The target is a DUF402 domain-containing protein from Nocardioides.

Target sequence: MSRRSAMMMEPGTRMTLMCYTDTHGYGWQHVDLFVHDASGHELDWVHWEVSGDGPEIADRVTSRVEPSLRRTSEWRHAVSASGMDYWTADASWEDA

Starting minibinder: MSVLERFKKVIYEIIQENKGTFKRQSDFSFIPKEVRKRLGISVIRLRVRRKGGIITLTLTVDDDGEEYEVELILDKDFNLLN

Predicted structure:
Amino acid sequence: MSRRSAMMMEPGTRMTLMCYTDTHGYGWQHVDLFVHDASGHELDWVHWEVSGDGPEIADRVTSRVEPSLRRTSEWRHAVSASGMDYWTADASWEDA
Amino acid sequence: MSVLERFKKVIYEIIQENKGTFKRQSDFSFIPKEVRKRLGISVIRLRVRRKGGIITLTLTVDDDGEEYEVELILDKDFNLLN
Repeated sequence: MSRRSAMMMEPGTRMTLMCYTDTHGYGWQHVDLFVHDASGHELDWVHWEVSGDGPEIADRVTSRVEPSLRRTSEWRHAVSASGMDYWTADASWEDA
Repeated sequence: MSVLERFKKVIYEIIQENKGTFKRQSDFSFIPKEVRKRLGISVIRLRVRRKGGIITLTLTVDDDGEEYEVELILDKDFNLLN
């Protein structure tokens, strides 16, 4: 088992998952993981492609690609200024 | 040249051709599409980490069922350090 996903995190680090609907028909769906420090500076961005839209597929693919990552909140739905549906959720690295 | 060295070279070329456009980490989101276009391989995962003026890109790619991990370590001016 790889240990590269088991990172030490500074206090106050925030991790946010985001997934989307391919509203504009690009044929490319993905999940983003944004990692910021307590001051809001970007530390990491991790990006992986998924096979479809929305949170259910995002959770499935995330568990395969980043098995040490846990979603720690419900998905929150929103609509972007351009009309794209997206969802955000909190996340953290699994200790075990 | 090994397969891994070839992948790294192409990814570095993509970065050099576009380095004026990378203001934030999510600006790297076009790289998977370019990698697929130029190399015919799938990018399963792209990680961009920024620490201490060092930018680390790590790609997990799939080439006909074979997974490779490609790591580029760059300075703030996008010069390859590895």

All structures and changes in binding described here are computed predictions, not measurements.

## Threonine at 29

What does S29T, in a binder loop, do? It is expected to reduce affinity. Serine and threonine both rest against the target's Trp45, so the contacts don't explain the cost of the added methyl group. The starting design remains the incumbent.

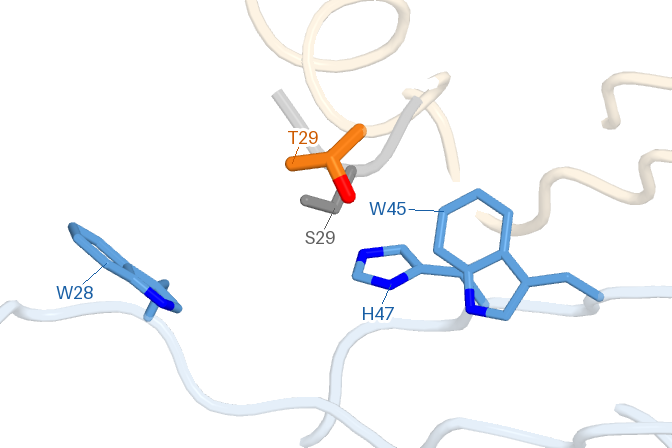
S29T near the target's Trp28, Trp45 and His47, with the old side chain gray, the new one orange and target residues blue. In every panel, a dashed line is a polar contact in that particular model; the text goes by what most predictions agree on, which may be fewer bonds.

## Two glutamates

How does Q25E/K33E fare? By the model, it is less likely to bind, and it has no reliable pose. In the incumbent, the loop residue Gln25 hydrogen-bonds to the target's Glu42 and Leu43, while Lys33 in the second helix lies against the target's Trp28. Added negative charge may suit this acidic surface poorly, but neither swap can be blamed alone.

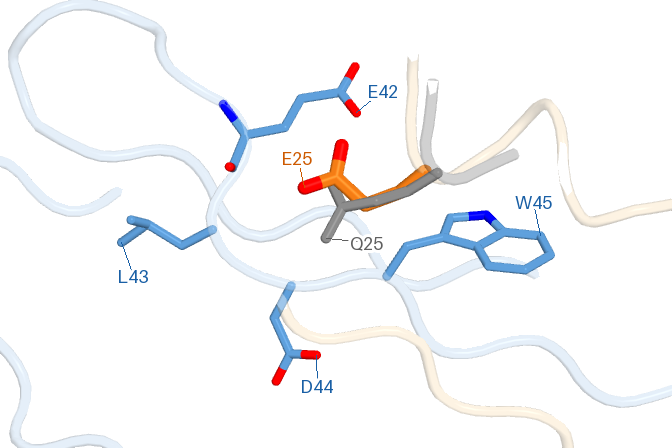
Q25E beside the target's Glu42, Leu43, Asp44 and Trp45.

## Proline at 22

What about F22P, earlier in the same loop? This mutant is expected to be a much stronger binder and becomes the incumbent. Neither residue makes steady contact with the target, but the neighbors shift. The binder's Arg24, Gln25 and Ser26 gain contacts with the target's Glu42, while Gln25 and Phe28 leave the target's Trp45. Proline restricts the backbone, so it may favor a loop shape that fits better.

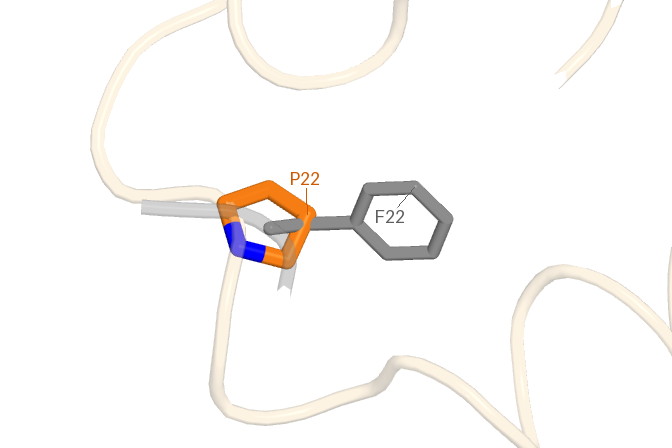
F22P, with no target residue close enough to draw.

## Arginine at 25

Does the new incumbent benefit from Q25R? The swap is expected to reduce affinity sharply. Gln25 fits against the target's Glu42 and Leu43 and hydrogen-bonds to both backbones. With arginine, the model cannot place the binder reliably, which suggests that an opposite charge near Glu42 is no substitute for that fit in this design.

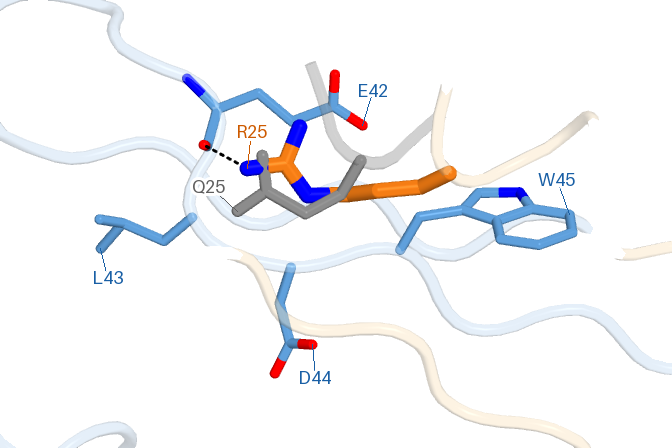
Q25R with the target's Glu42, Leu43, Asp44 and Trp45.

## Positions 33 and 46

What happens with K33F/L46A, in the second helix and first strand? The pair is expected to make a weaker binder. Phe33 meets the target's Trp28 as lysine did. Ala46 keeps leucine's contact with the target's Trp45 and its backbone bond to His47, and now packs against His47 too. Farther along the strand, the binder's Arg50 loses its backbone bond to the target's Leu43, a possible cost that can't be assigned to either swap.

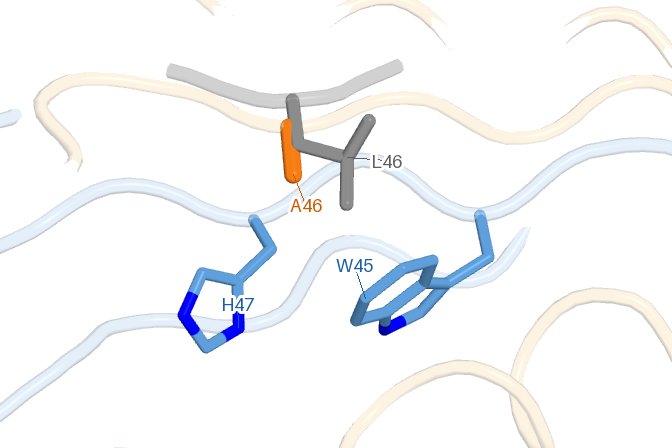
L46A next to the target's Trp45 and His47.

## Alanine at 32

Is P32A, in the second helix, an improvement? The model rates it less likely to bind. Both side chains only graze the target's His47, but the binder's Arg24 loses contact with the target's Glu42. The effect may be indirect, with proline helping to position the preceding loop.

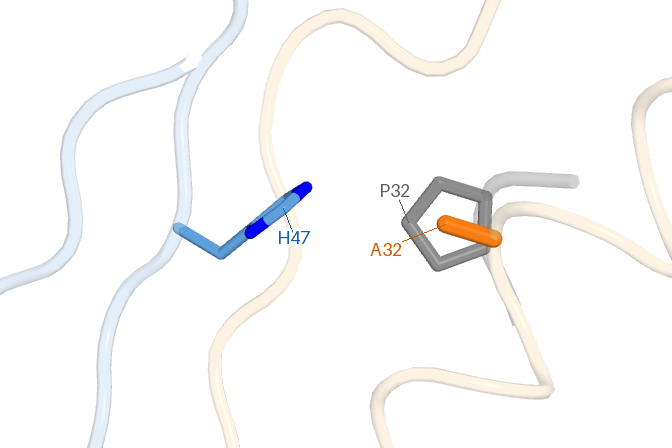
P32A near the target's His47.

## Phenylalanine at 48

How does the first strand respond to V48F? The mutant is expected to be a far weaker binder. Val48 packs against the target's Trp45 and pairs with its backbone, whereas the phenylalanine version yields no dependable pose. A large ring may crowd a spot where two strands must lie close.

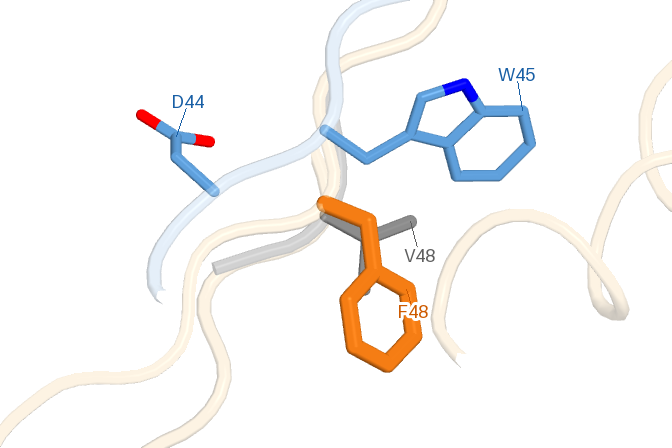
V48F with the target's Asp44 and Trp45.

## Glutamate at 43

And V43E, early in that strand? It is much less likely to bind, by the model, which again finds no convincing pose. Val43 only brushes the target's Glu49. A glutamate here could repel that residue or unsettle the binder's own fold.

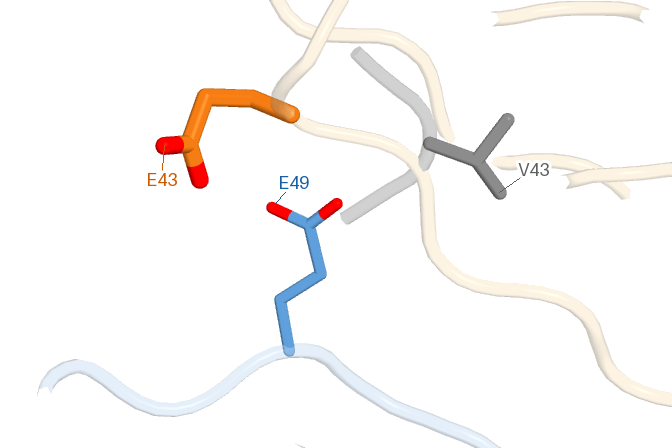
V43E, laid onto the earlier design's pose, near the target's Glu49.

## Positions 3 and 24

What comes of V3I/R24E, in the first helix and the loop? It is expected to reduce affinity greatly. Position 3 has no steady target contact either way. Arg24 lay against the target's Glu42, but Glu24 merely skims the target's Tyr26, and the binder's Gln25 loses its bonds to the backbones of Glu42 and Leu43. Charge repulsion is a plausible cause, though V3I may contribute.

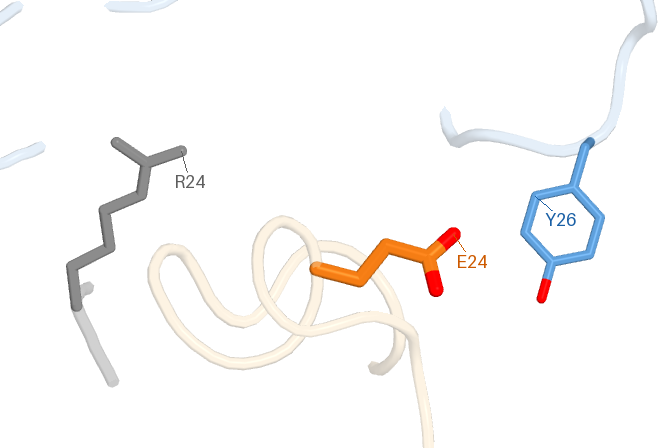
R24E near the target's Tyr26, with the old binder laid onto the new pose.

## Lysine at 25

What does Q25K do to the loop's fit? It is expected to give a much weaker binder. Lysine keeps glutamine's hydrogen bonds and extends its packing to the target's Asp44 and Trp45. However, the binder's Arg24 leaves the target's Glu42, and Arg50 loses its backbone bond to the target's Leu43. Extra contacts at one position may come at the neighbors' expense.

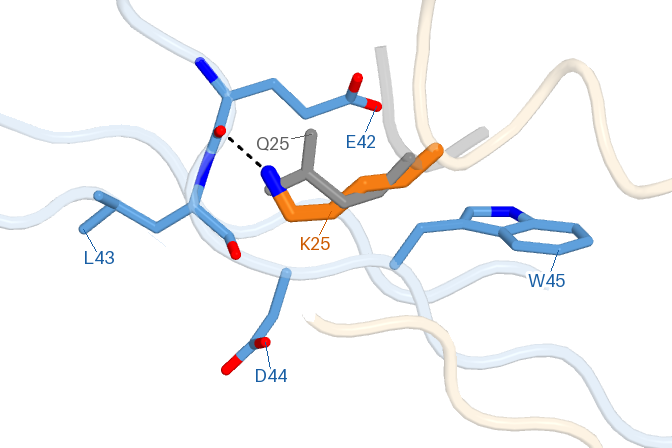
Q25K among the target's Glu42, Leu43, Asp44 and Trp45.

## Tryptophan at 47

How does R47W, in the middle of the strand, fare? It is expected to enhance affinity and joins F22P in the incumbent. Arg47 formed a salt bridge with the target's Asp44 and touched Val46. Tryptophan hydrogen-bonds to Asp44, keeps Val46 and reaches the target's Trp93. Covering this hydrophobic patch seems to outweigh losing the salt bridge and a couple of contacts elsewhere.

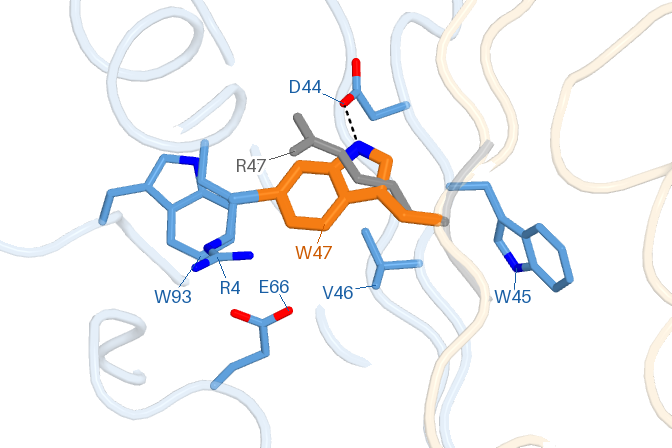
R47W with the target's Arg4, Asp44, Trp45, Val46, Glu66 and Trp93.

## Positions 25 and 32

With Trp47 in place, what does Q25R/P32F do? This mutant is less likely to bind, by the model. Phe32 presses against the target's His47, which proline only grazed, but Arg25 gives up glutamine's bonds and finds no steady partner. The binder's Ser26 and Ser29 also leave the target's Trp45. The loop appears to loosen, through either swap or both.

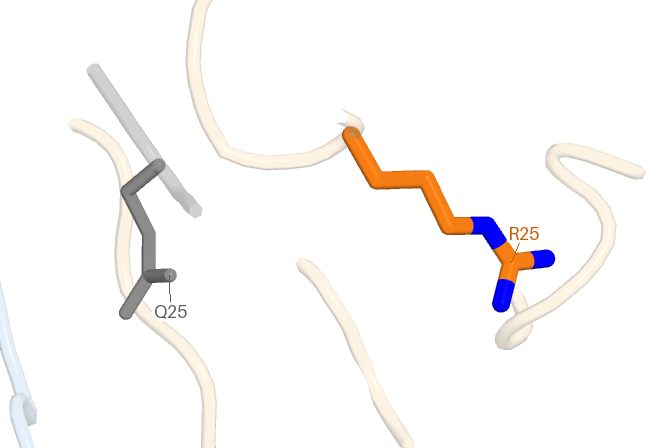
Q25R, with the old binder laid onto the new pose and no target residue close enough to draw.

## Positions 25 and 46

What if the pair is Q25R/L46A? It is expected to be a stronger binder, and both swaps enter the incumbent. Arg25 leaves glutamine's site at the target's Glu42 and Leu43, packs against Met18 and Phe34, and makes a backbone hydrogen bond to His36. Ala46 keeps its backbone pairing and adds packing on the target's His47, while the binder's Phe28 returns to the target's Trp45.

Each swap appeared earlier in mutants that lost ground. Perhaps the smaller residue at 46 lets the loop settle where arginine's long chain can reach a nonpolar patch, but neither is tested alone in this background.

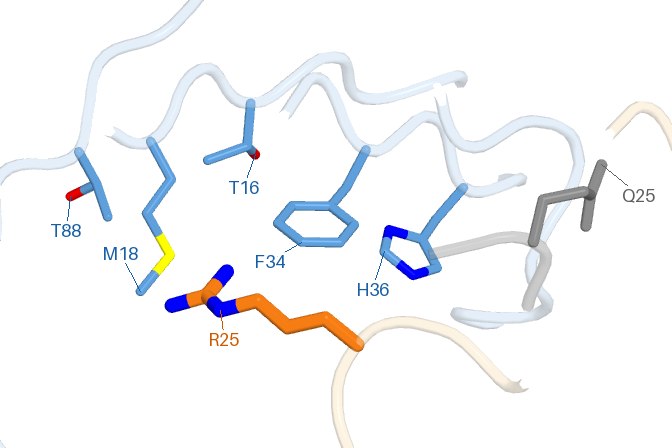
Q25R with the target's Thr16, Met18, Phe34, His36 and Thr88, the old binder laid onto the new pose.

## Phenylalanine at 29

How does the loop take S29F? The swap is expected to reduce affinity. Ser29 touches the target's Phe34 and Trp45, while phenylalanine keeps only Phe34. Together with S29T, this suggests the position suits a small side chain.

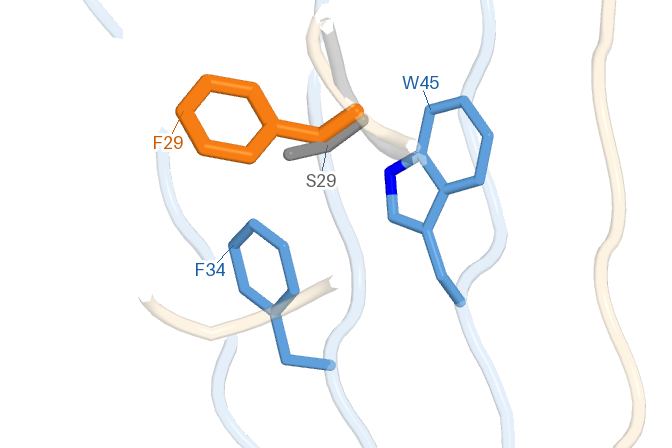
S29F beside the target's Phe34 and Trp45.

## Positions 44 and 50

What does I44R/R50Q do along the strand? The model finds it less likely to bind. Arg44 trades isoleucine's packing on the target's Glu49 for a salt bridge, and Gln50 gives up arginine's salt bridge to the target's Glu42. Both keep their backbone bonds, but the binder's Arg25 loses the target's Met18, Phe34 and His36. That may be the main cost, whichever swap causes it.

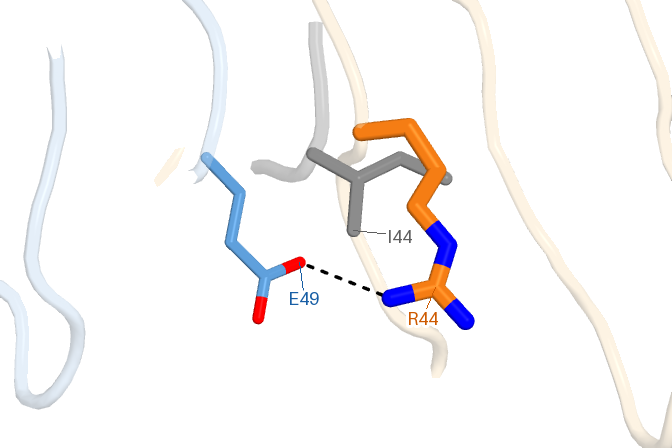
I44R next to the target's Glu49.

## Positions 46 and 47

How does A46I/W47R compare with the incumbent? It is expected to be a far weaker binder. Ile46 touches the same target residues as alanine, Trp45 and His47. Arg47 restores the salt bridge to the target's Asp44 but loses tryptophan's packing on Arg3 and Trp93, and the binder's loop sheds contacts with the target's Phe34, His36 and Glu42. This agrees with the earlier preference for Trp47, though bulk at 46 may also matter.

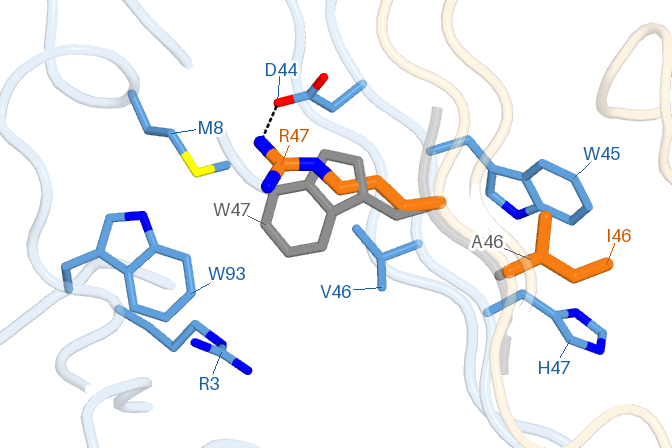
A46I/W47R with the target's Arg3, Met8, Asp44, Trp45, Val46, His47 and Trp93.

## What the target wants

The best design carries F22P/Q25R/L46A/R47W. It has a confidently modelled interface and is expected to be a much stronger binder than the starting design.

Final sequence: MSVLERFKKVIYEIIQENKGTPKRRSDFSFIPKEVRKRLGISVIRAWVRRKGGIITLTLTVDDDGEEYEVELILDKDFNLLN

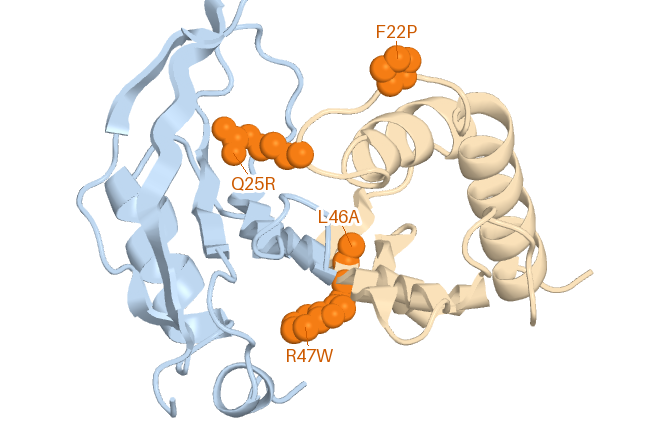
The final complex, with the target pale blue, the binder pale orange and the side chains that differ from the start as orange spheres.

The predictions favor a binder strand that pairs with the target's own, with binder positions 44, 46, 48 and 50 bonding to the backbones of Glu49, His47, Trp45 and Leu43. They favor a compact valine at 48 and a tryptophan at 47 to cover the target's Val46 and Trp93. The binder's Arg36, Arg49 and Arg50 complement the target's Glu49, Asp44 and Glu42.

Around the binder's loop, they favor prolines at 22 and 32, and a small serine at 29 against the target's Phe34 and Trp45. Arginine at 25, reaching the target's Met18 and Phe34, is favored only in the design that also has Ala46 and Trp47. The model argues against bulk at 29 or 48, lysine at 25, and new glutamates near the target's acidic strand, although only V43E tests such a glutamate alone.